Student: What is the starting design, and how does it sit on its target?

The target, an acylphosphatase from Alphaproteobacteria: MPETAIHVYIEGRVQGVWFRGWTQKQAVKLGLSGWVRNLSDGRVEAVFAGEPAKVDTMLSLCRKGPPLARVDNITTSETDAPAGAGFETRPTT

The starting nanobody, numbered sequentially: QVQLQESGGGLVQPGGSLRLSCAASGRLSGNHIMSWFRQAPGKEREFVAVAEKSGGSTFYADSVQGRFTVSRDDAKNTVYLQMNSLKPEDTAVYYCAILLIRSRYDEYLYWGQGTQVTVSA

Predicted complex (target, then binder):
């Protein structure tokens, strides 16, 4: 079963607007594993791992984000799937 | 500049109900999104509910779905949160937020001062 893992940086008005919670909710609905966190420079960082079509759907959702967000840019790269199951929020770094 | 005033918080027993209001003063021109967040002691601020003006869509955090209802009265520039079946876990300072959208790069997010909701036996 093919799986992919995509690392992203998300820029814009993306912190303090429910981005992490919204991301976890969407990722769980899509059956994706990975994590999301805030960065101290104002960006959101995440890894989405799972079925390629579901990861693509998640990336499309992130271009809009939750209602109060304004997403200006998303940078993606391939990465290794993180250890563990499920989708978690991580501490700000 | 827009100023937000929350009201309706208080002390209530589990199973009880409260209705929060948030009135905006100042000029609200253009499209705007009205929402509620809350912050419990020692926790990060979390999303509660949002009401989009265009299309009338509403969204709720899973923890409040089916118990809380967000609504708006645009003539009064006011957003409401009807909270039913309250639980001790709902204890928090509740904040309203309004995103005023004039264009993609002309958006303003305003926060209220908060109103305390305490649910205890």
């Amino acid at each position: 079963m093919p799986e992919t893992a995509i690392h992203v940086y998300i820029e814009g008005r993306v912190q303090g607007v429910w981005f992490r919670g919204w991301t976890q909710k969407q990722a769980v609905k899509l059956g994706l594993s990975g994590w999301v966190r805030n960065l101290s420079d104002g960006r959101v960082e995440a890894v989405f791992a799972g079925e390629p079509a579901k990861v693509d759907t998640m990336l499309s959702l992130c271009r809009k984000g939750p209602p109060l967000a304004r997403v200006d840019n998303i940078t993606t790269s391939e990465t290794d799937a993180p250890a563990g199951a499920g989708f978690e929020t991580r501490p700000t770094t | 500049q827009v100023q937000l005033q929350e009201s309706g918080g208080g002390l209530v027993q589990p199973g009880g109900s409260l209705r929060l209001s948030c009135a905006a003063s100042g000029r609200l021109s253009g499209n705007h999104i009205m929402s509620w967040f809350r912050q419990a002691p020692g926790k990060e601020r979390e999303f509660v509910a949002v009401a989009e003006k265009s299309g009338g869509s509403t969204f709720y955090a899973d923890s409040v779905q089916g118990r809380f209802t967000v609504s708006r009265d645009d003539a009064k520039n006011t957003v409401y949160l009807q909270m039913n079946s309250l639980k001790p876990e709902d204890t928090a300072v509740y904040y309203c937020a309004i995103l005023l959208i004039r264009s993609r790069y002309d958006e303003y997010l305003y926060w209220g001062q908060g109103t305390q909701v305490t649910v205890s036996a």

Tutor: Nanobody residues Ile33, Phe37, Val50, Phe59, Leu99 and Leu109 gather around the target's Pro67–Leu68 loop, while Phe47 rests on target Trp18. Binder Glu44, Asp62 and Glu107 form salt bridges with target Arg20, Lys25 and Arg13, respectively. All structures and effects on binding here are computed, reflecting a model's judgment of the interface rather than measurement.

Student: What does Glu52Arg + Leu99Ile do? Binder Glu52 grazes target Pro67, and Leu99 lies against target Arg13 and Leu68.

Tutor: The modelled interface deteriorates sharply. No reliable pose emerges, and either mutation could be responsible.

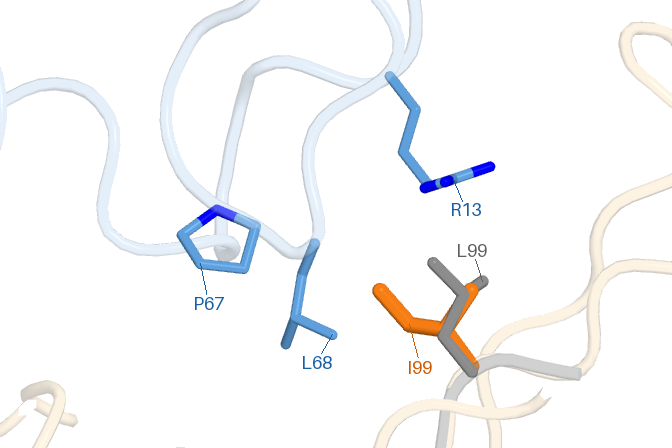
Leu99Ile overlaid on the earlier pose near target Arg13, Pro67 and Leu68, with the old side chain gray, the new orange and target residues blue. Throughout, dashed lines are the polar contacts of just the one model drawn; the text goes by what most predictions agree on, which may be fewer bonds.

Student: And Glu107Asp, shortening the CDR3 acid that pairs with target Arg13?

Tutor: Predicted binding is stronger, and this candidate becomes the reference for subsequent mutations. Asp107 bridges both Arg13 and Arg70 of the target, so the shorter side chain probably positions its charge better between them.

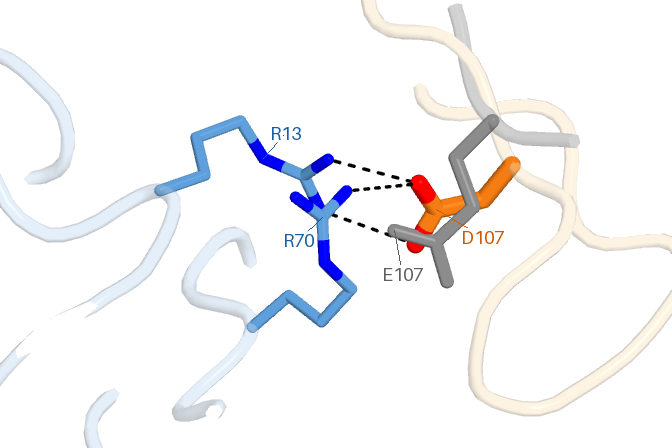
Glu107Asp with target Arg13 and Arg70.

Student: In CDR1, Ile33 touches target Pro67 and Leu68. What about Ile33Asn?

Tutor: The modelled interface improves, and Asn33 joins the reference. Its amide hydrogen-bonds to the backbone of target Pro67, apparently a worthwhile exchange for the hydrophobic contact.

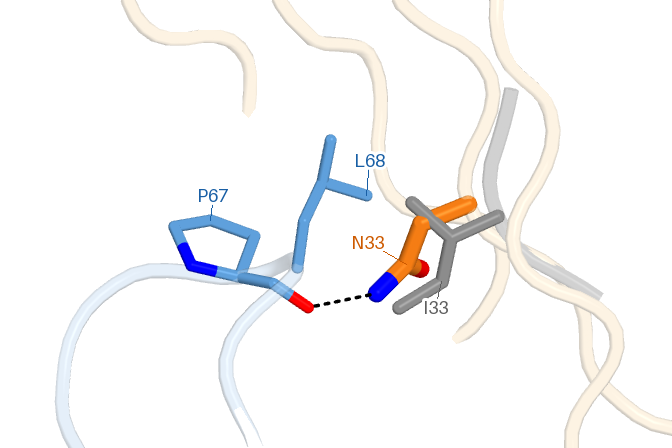
Ile33Asn with target Pro67 and Leu68.

Student: How does Leu99Trp fare, where the CDR3 leucine rests on target Leu68?

Tutor: It is expected to be a much weaker binder, with no dependable placement. The broad, rigid indole may not fit beside the target loop.

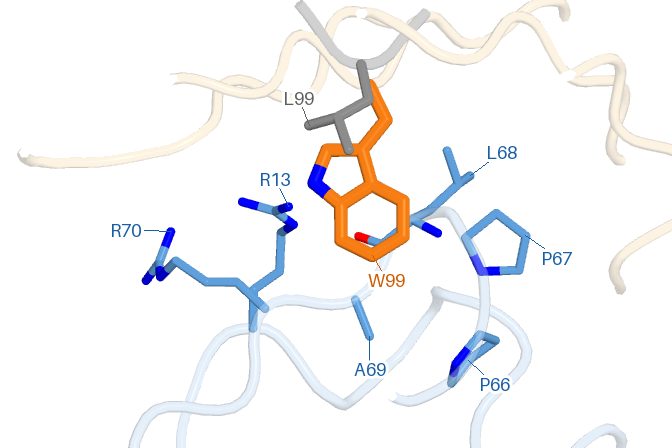
Leu99Trp overlaid on the earlier pose near target Arg13 and residues Pro66 to Arg70.

Student: What if Leu99Gln puts a polar group at that Leu68 contact?

Tutor: That is predicted to impair binding severely. Gln99 still touches target Leu68 and adds a hydrogen bond to the Ala69 backbone, while binder Asp107 gains packing against target Arg70. These contacts don't explain the loss.

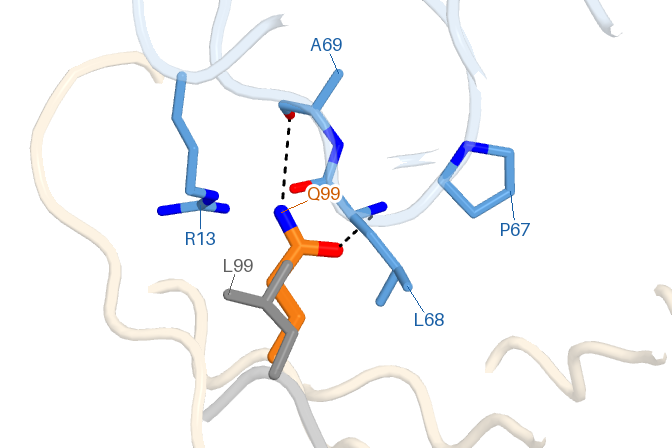
Leu99Gln with target Arg13, Pro67, Leu68 and Ala69.

Student: And Leu99Phe, keeping the partner of target Leu68 hydrophobic?

Tutor: Predicted binding is far weaker, and the pose is uncertain. Together with tryptophan, this suggests that aromatic rings are the wrong shape here.

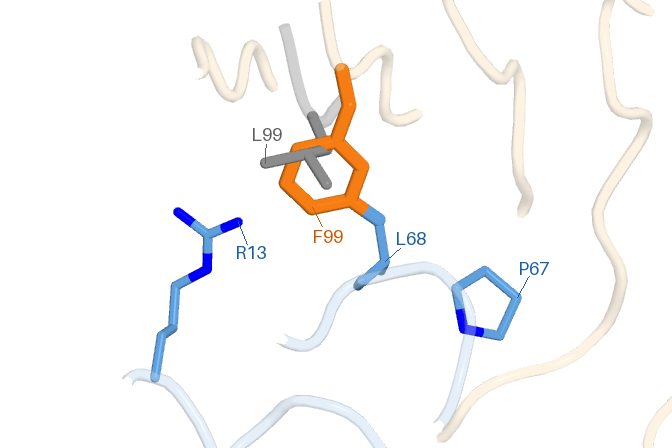
Leu99Phe with target Arg13, Pro67 and Leu68.

Student: Val50 in CDR2 sits against target Pro67. What happens with Val50Arg?

Tutor: The modelled interface deteriorates badly, leaving no trustworthy arrangement. A long, charged side chain is probably hard to accommodate at this small nonpolar contact.

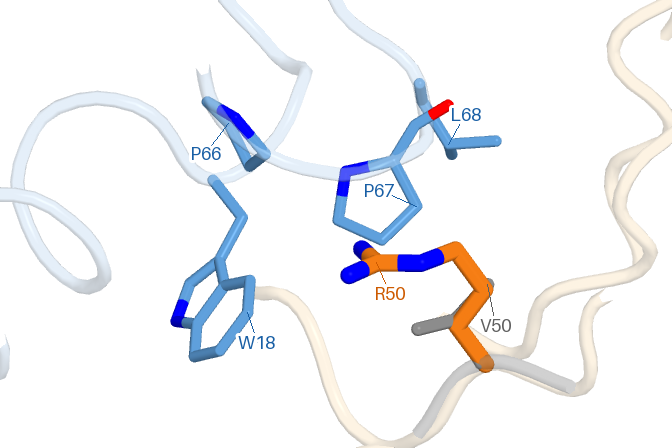
Val50Arg overlaid on the earlier pose near target Trp18, Pro66, Pro67 and Leu68.

Student: What about Asp107Gly, where the aspartate pairs with target Arg13 and Arg70?

Tutor: Expect a much weaker binder; the model cannot place it with confidence. Glycine offers those arginines no charge and may also loosen CDR3.

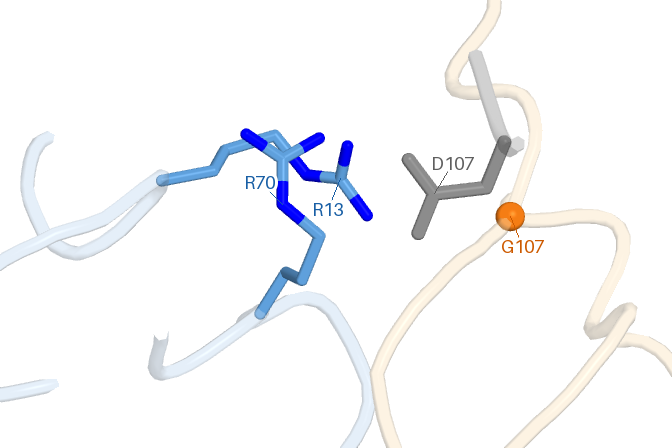
Asp107Gly with target Arg13 and Arg70.

Student: Take Glu52Met + Asp107Gln. Binder Glu52 now rests on target Pro67, and Asp107 holds its two salt bridges.

Tutor: The pair is predicted to impair binding. Met52 keeps the Pro67 contact, and Gln107 hydrogen-bonds to target Arg13 and touches Arg70, but binder Leu109 loses target Leu68. Giving up the salt bridges is a plausible cause, though neither mutation is isolated.

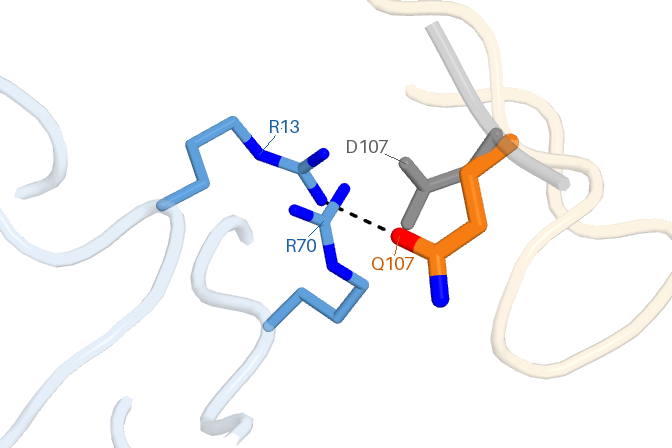
Asp107Gln with target Arg13 and Arg70.

Student: And Leu99Pro + Leu109Met? Both leucines contact target Leu68, and Leu109 also meets Arg13.

Tutor: Predicted binding is far weaker, without a credible pose. Proline might distort the base of CDR3, but the methionine could contribute too.

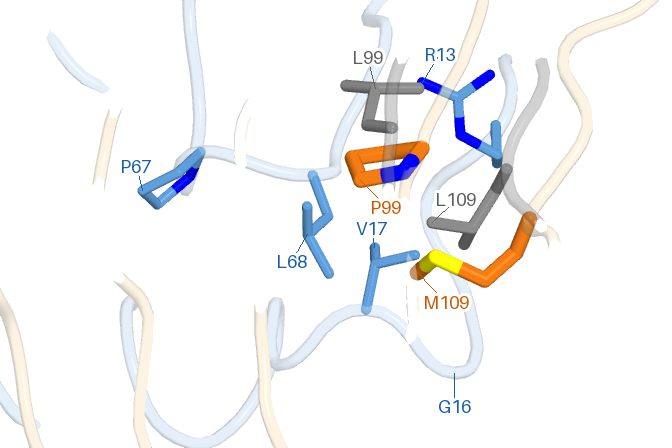
Leu99Pro + Leu109Met overlaid on the earlier pose near target Arg13, Gly16, Val17, Pro67 and Leu68.

Student: Phe59 in CDR2 lies against target Trp18 and Pro67. What does Phe59Met do?

Tutor: This candidate is expected to be a stronger binder and becomes the reference. Met59 keeps both contacts, and binder Ser35 now reaches target Leu68. A flexible hydrophobic chain may let the surfaces settle closer than a ring does.

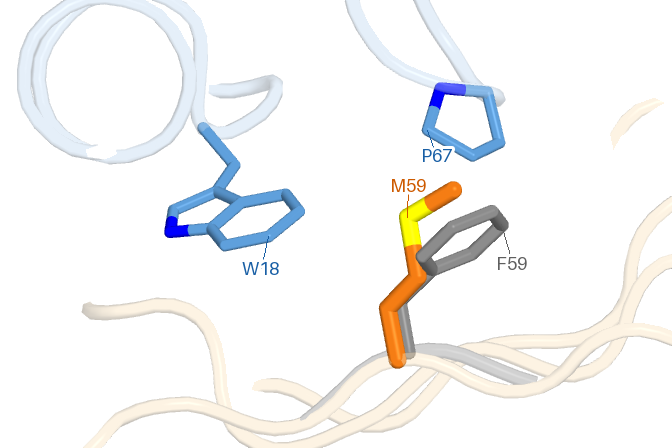
Phe59Met with target Trp18 and Pro67.

Student: How about Asp107Tyr, at the salt bridges to target Arg13 and Arg70?

Tutor: The modelled interface deteriorates greatly, and no convincing pose remains. Tyrosine can stack against arginine, but that seems a poor substitute for a compact negative charge.

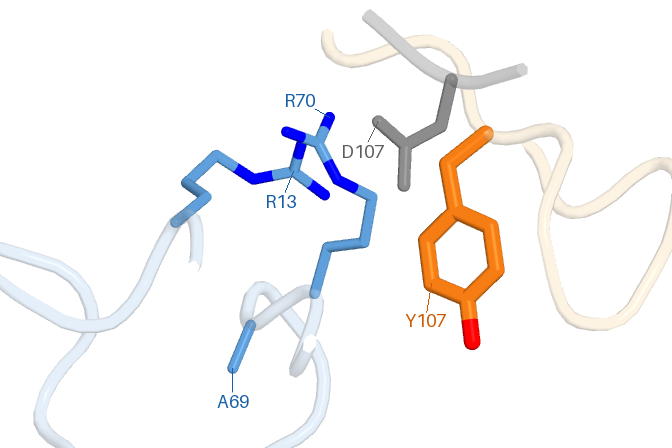
Asp107Tyr with target Arg13, Ala69 and Arg70.

Student: Consider Asn33Phe + Tyr105Ala. Binder Asn33 hydrogen-bonds to target Pro67, while Tyr105 only brushes target Arg70, Val71 and Asp72.

Tutor: Together they are predicted to impair binding heavily. Phe33 touches Pro67 without the hydrogen bond, Ala105 makes no lasting contact, and binder Glu52 loses Pro67. The missing bond may matter, but the two effects can't be separated.

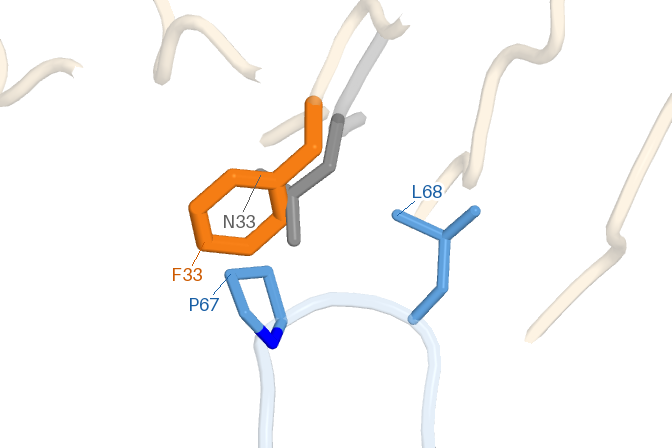
Asn33Phe with target Pro67 and Leu68.

Student: Arg104 in CDR3 hydrogen-bonds to the backbone of target Val71. What about Arg104Ile?

Tutor: Predicted binding is much weaker, and the placement is unreliable. Isoleucine's side chain cannot donate a hydrogen bond, which may leave this edge of the interface unanchored.

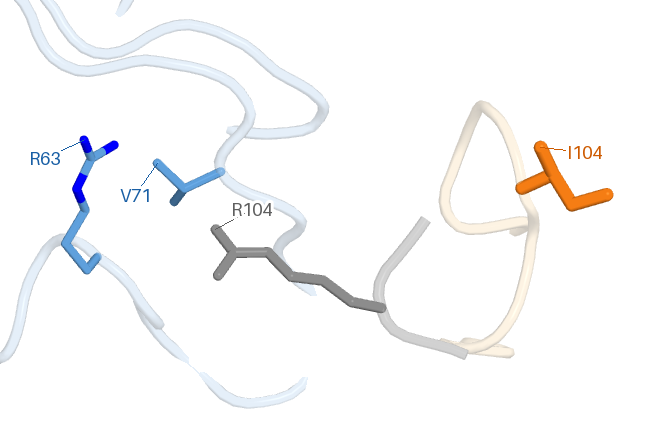
Arg104Ile overlaid on the earlier pose near target Arg63 and Val71.

Student: And Glu52Gly + Asp107Glu, changing a contact with target Pro67 and the bridges to Arg13 and Arg70?

Tutor: That should be a far weaker binder, by prediction. Gly52 has no stable contact, Glu107 bridges only Arg13, and binder Ser35 loses target Leu68. This fits the earlier preference for aspartate, although the glycine may share the blame.

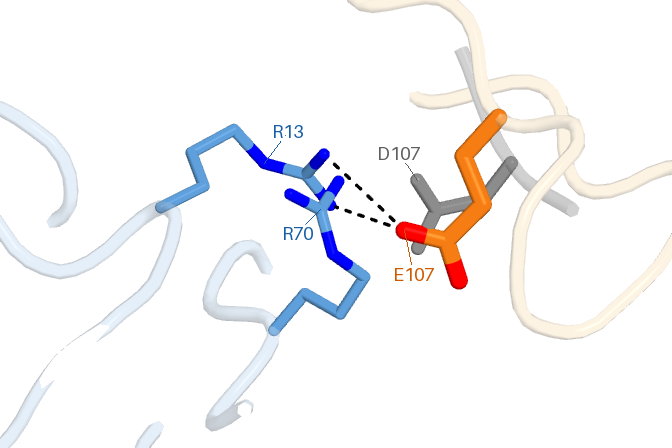
Asp107Glu with target Arg13 and Arg70.

Student: What comes of Leu99Arg + Tyr105Ser? Binder Leu99 rests on target Leu68, and Tyr105 skims target Arg70 to Asp72.

Tutor: The modelled interface improves, and both mutations enter the reference. Arg99 retains Leu68 and hydrogen-bonds to the backbones of target Pro67 and Ala69, despite lying near the like-charged Arg13. Ser105 has no persistent contact. Binder Asp107 trades its salt bridge with target Arg70 for packing and adds a backbone hydrogen bond to Arg13.

Arginine's flexible stem may preserve leucine's packing while its tip grips the loop at two points, where glutamine reaches one. Still, the gain belongs to the pair.

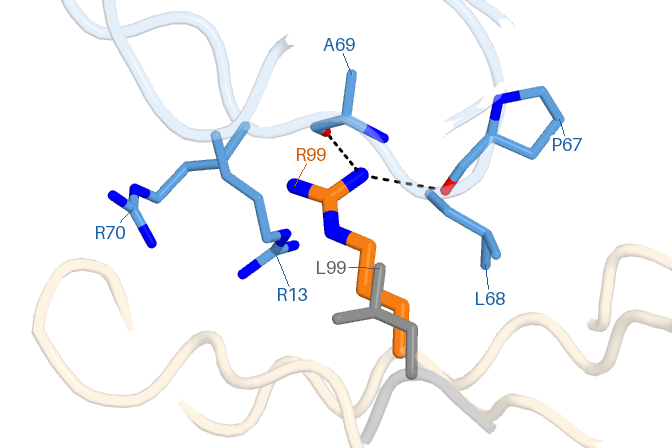
Leu99Arg with target Arg13, Pro67, Leu68, Ala69 and Arg70.

Student: What about Asn33Tyr + Arg99Phe? Both binder residues hydrogen-bond to target Pro67, and Arg99 also engages Leu68 and Ala69, close to Arg13.

Tutor: Predicted binding is drastically weaker, with no settled pose. Rings probably crowd the loop and sacrifice those hydrogen bonds, consistent with earlier aromatic candidates at both positions.

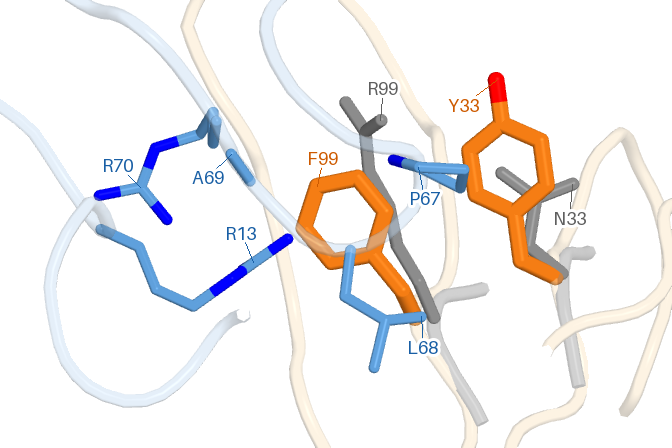
Arg99Phe + Asn33Tyr overlaid on the earlier pose near target Arg13 and residues Pro67 to Arg70.

Student: How does Asp107Tyr fare in this reference, where Asp107 has a salt bridge and backbone hydrogen bond to target Arg13 and touches Arg70?

Tutor: It is predicted to impair binding greatly. Tyr107 lies against both arginines and hydrogen-bonds to the backbone of target Leu68, while binder Arg99 and Leu109 lose their proximity to Arg13. The new contacts apparently cannot replace the charge pairing.

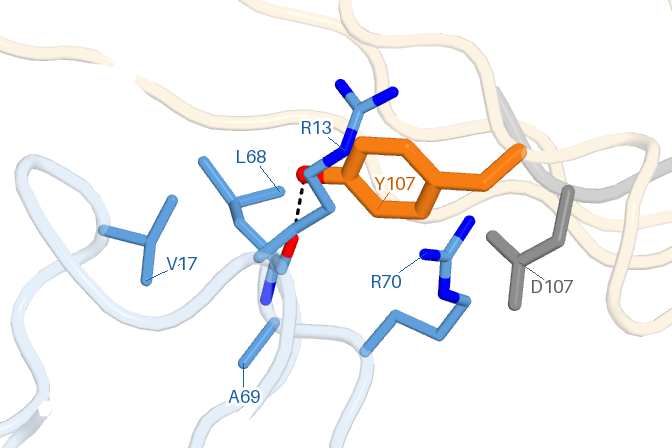
Asp107Tyr with target Arg13, Val17, Leu68, Ala69 and Arg70.

Student: Which design comes out best overall?

Tutor: The one carrying Ile33Asn + Phe59Met + Leu99Arg + Tyr105Ser + Glu107Asp. Its interface is confidently modelled, and it is expected to be a much stronger binder than the start.

Its sequence: QVQLQESGGGLVQPGGSLRLSCAASGRLSGNHNMSWFRQAPGKEREFVAVAEKSGGSTMYADSVQGRFTVSRDDAKNTVYLQMNSLKPEDTAVYYCAIRLIRSRSDDYLYWGQGTQVTVSA

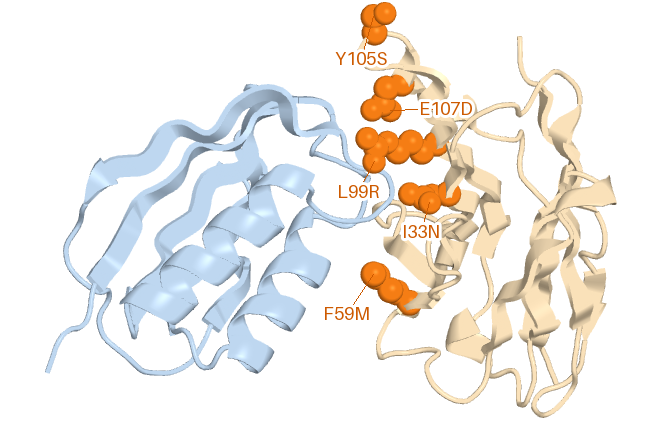
The whole final complex, target pale blue and binder pale orange, with side chains that differ from the start as orange spheres.

Student: So what does this target want from a binder?

Tutor: The predictions favor enclosing its Pro67–Leu68 loop with both packing and backbone hydrogen bonds. On the binder, that means a small amide at 33, a compact hydrophobe at 50, flexible methionine at 59, and arginine at 99, seen only alongside Ser105. Position 107 favors aspartate, facing target Arg13 and Arg70.

Binder Phe37, Phe47 and Leu109 supply further packing, and Glu44 and Asp62 pair with target Arg20 and Lys25, though none is varied alone. Arg104 is worth keeping over isoleucine, even though it is not among the final design's main contacts.

The predictions argue against aromatic rings or glutamine at 99, arginine at 50, losing the charge at 107 and, less certainly, rings at 33.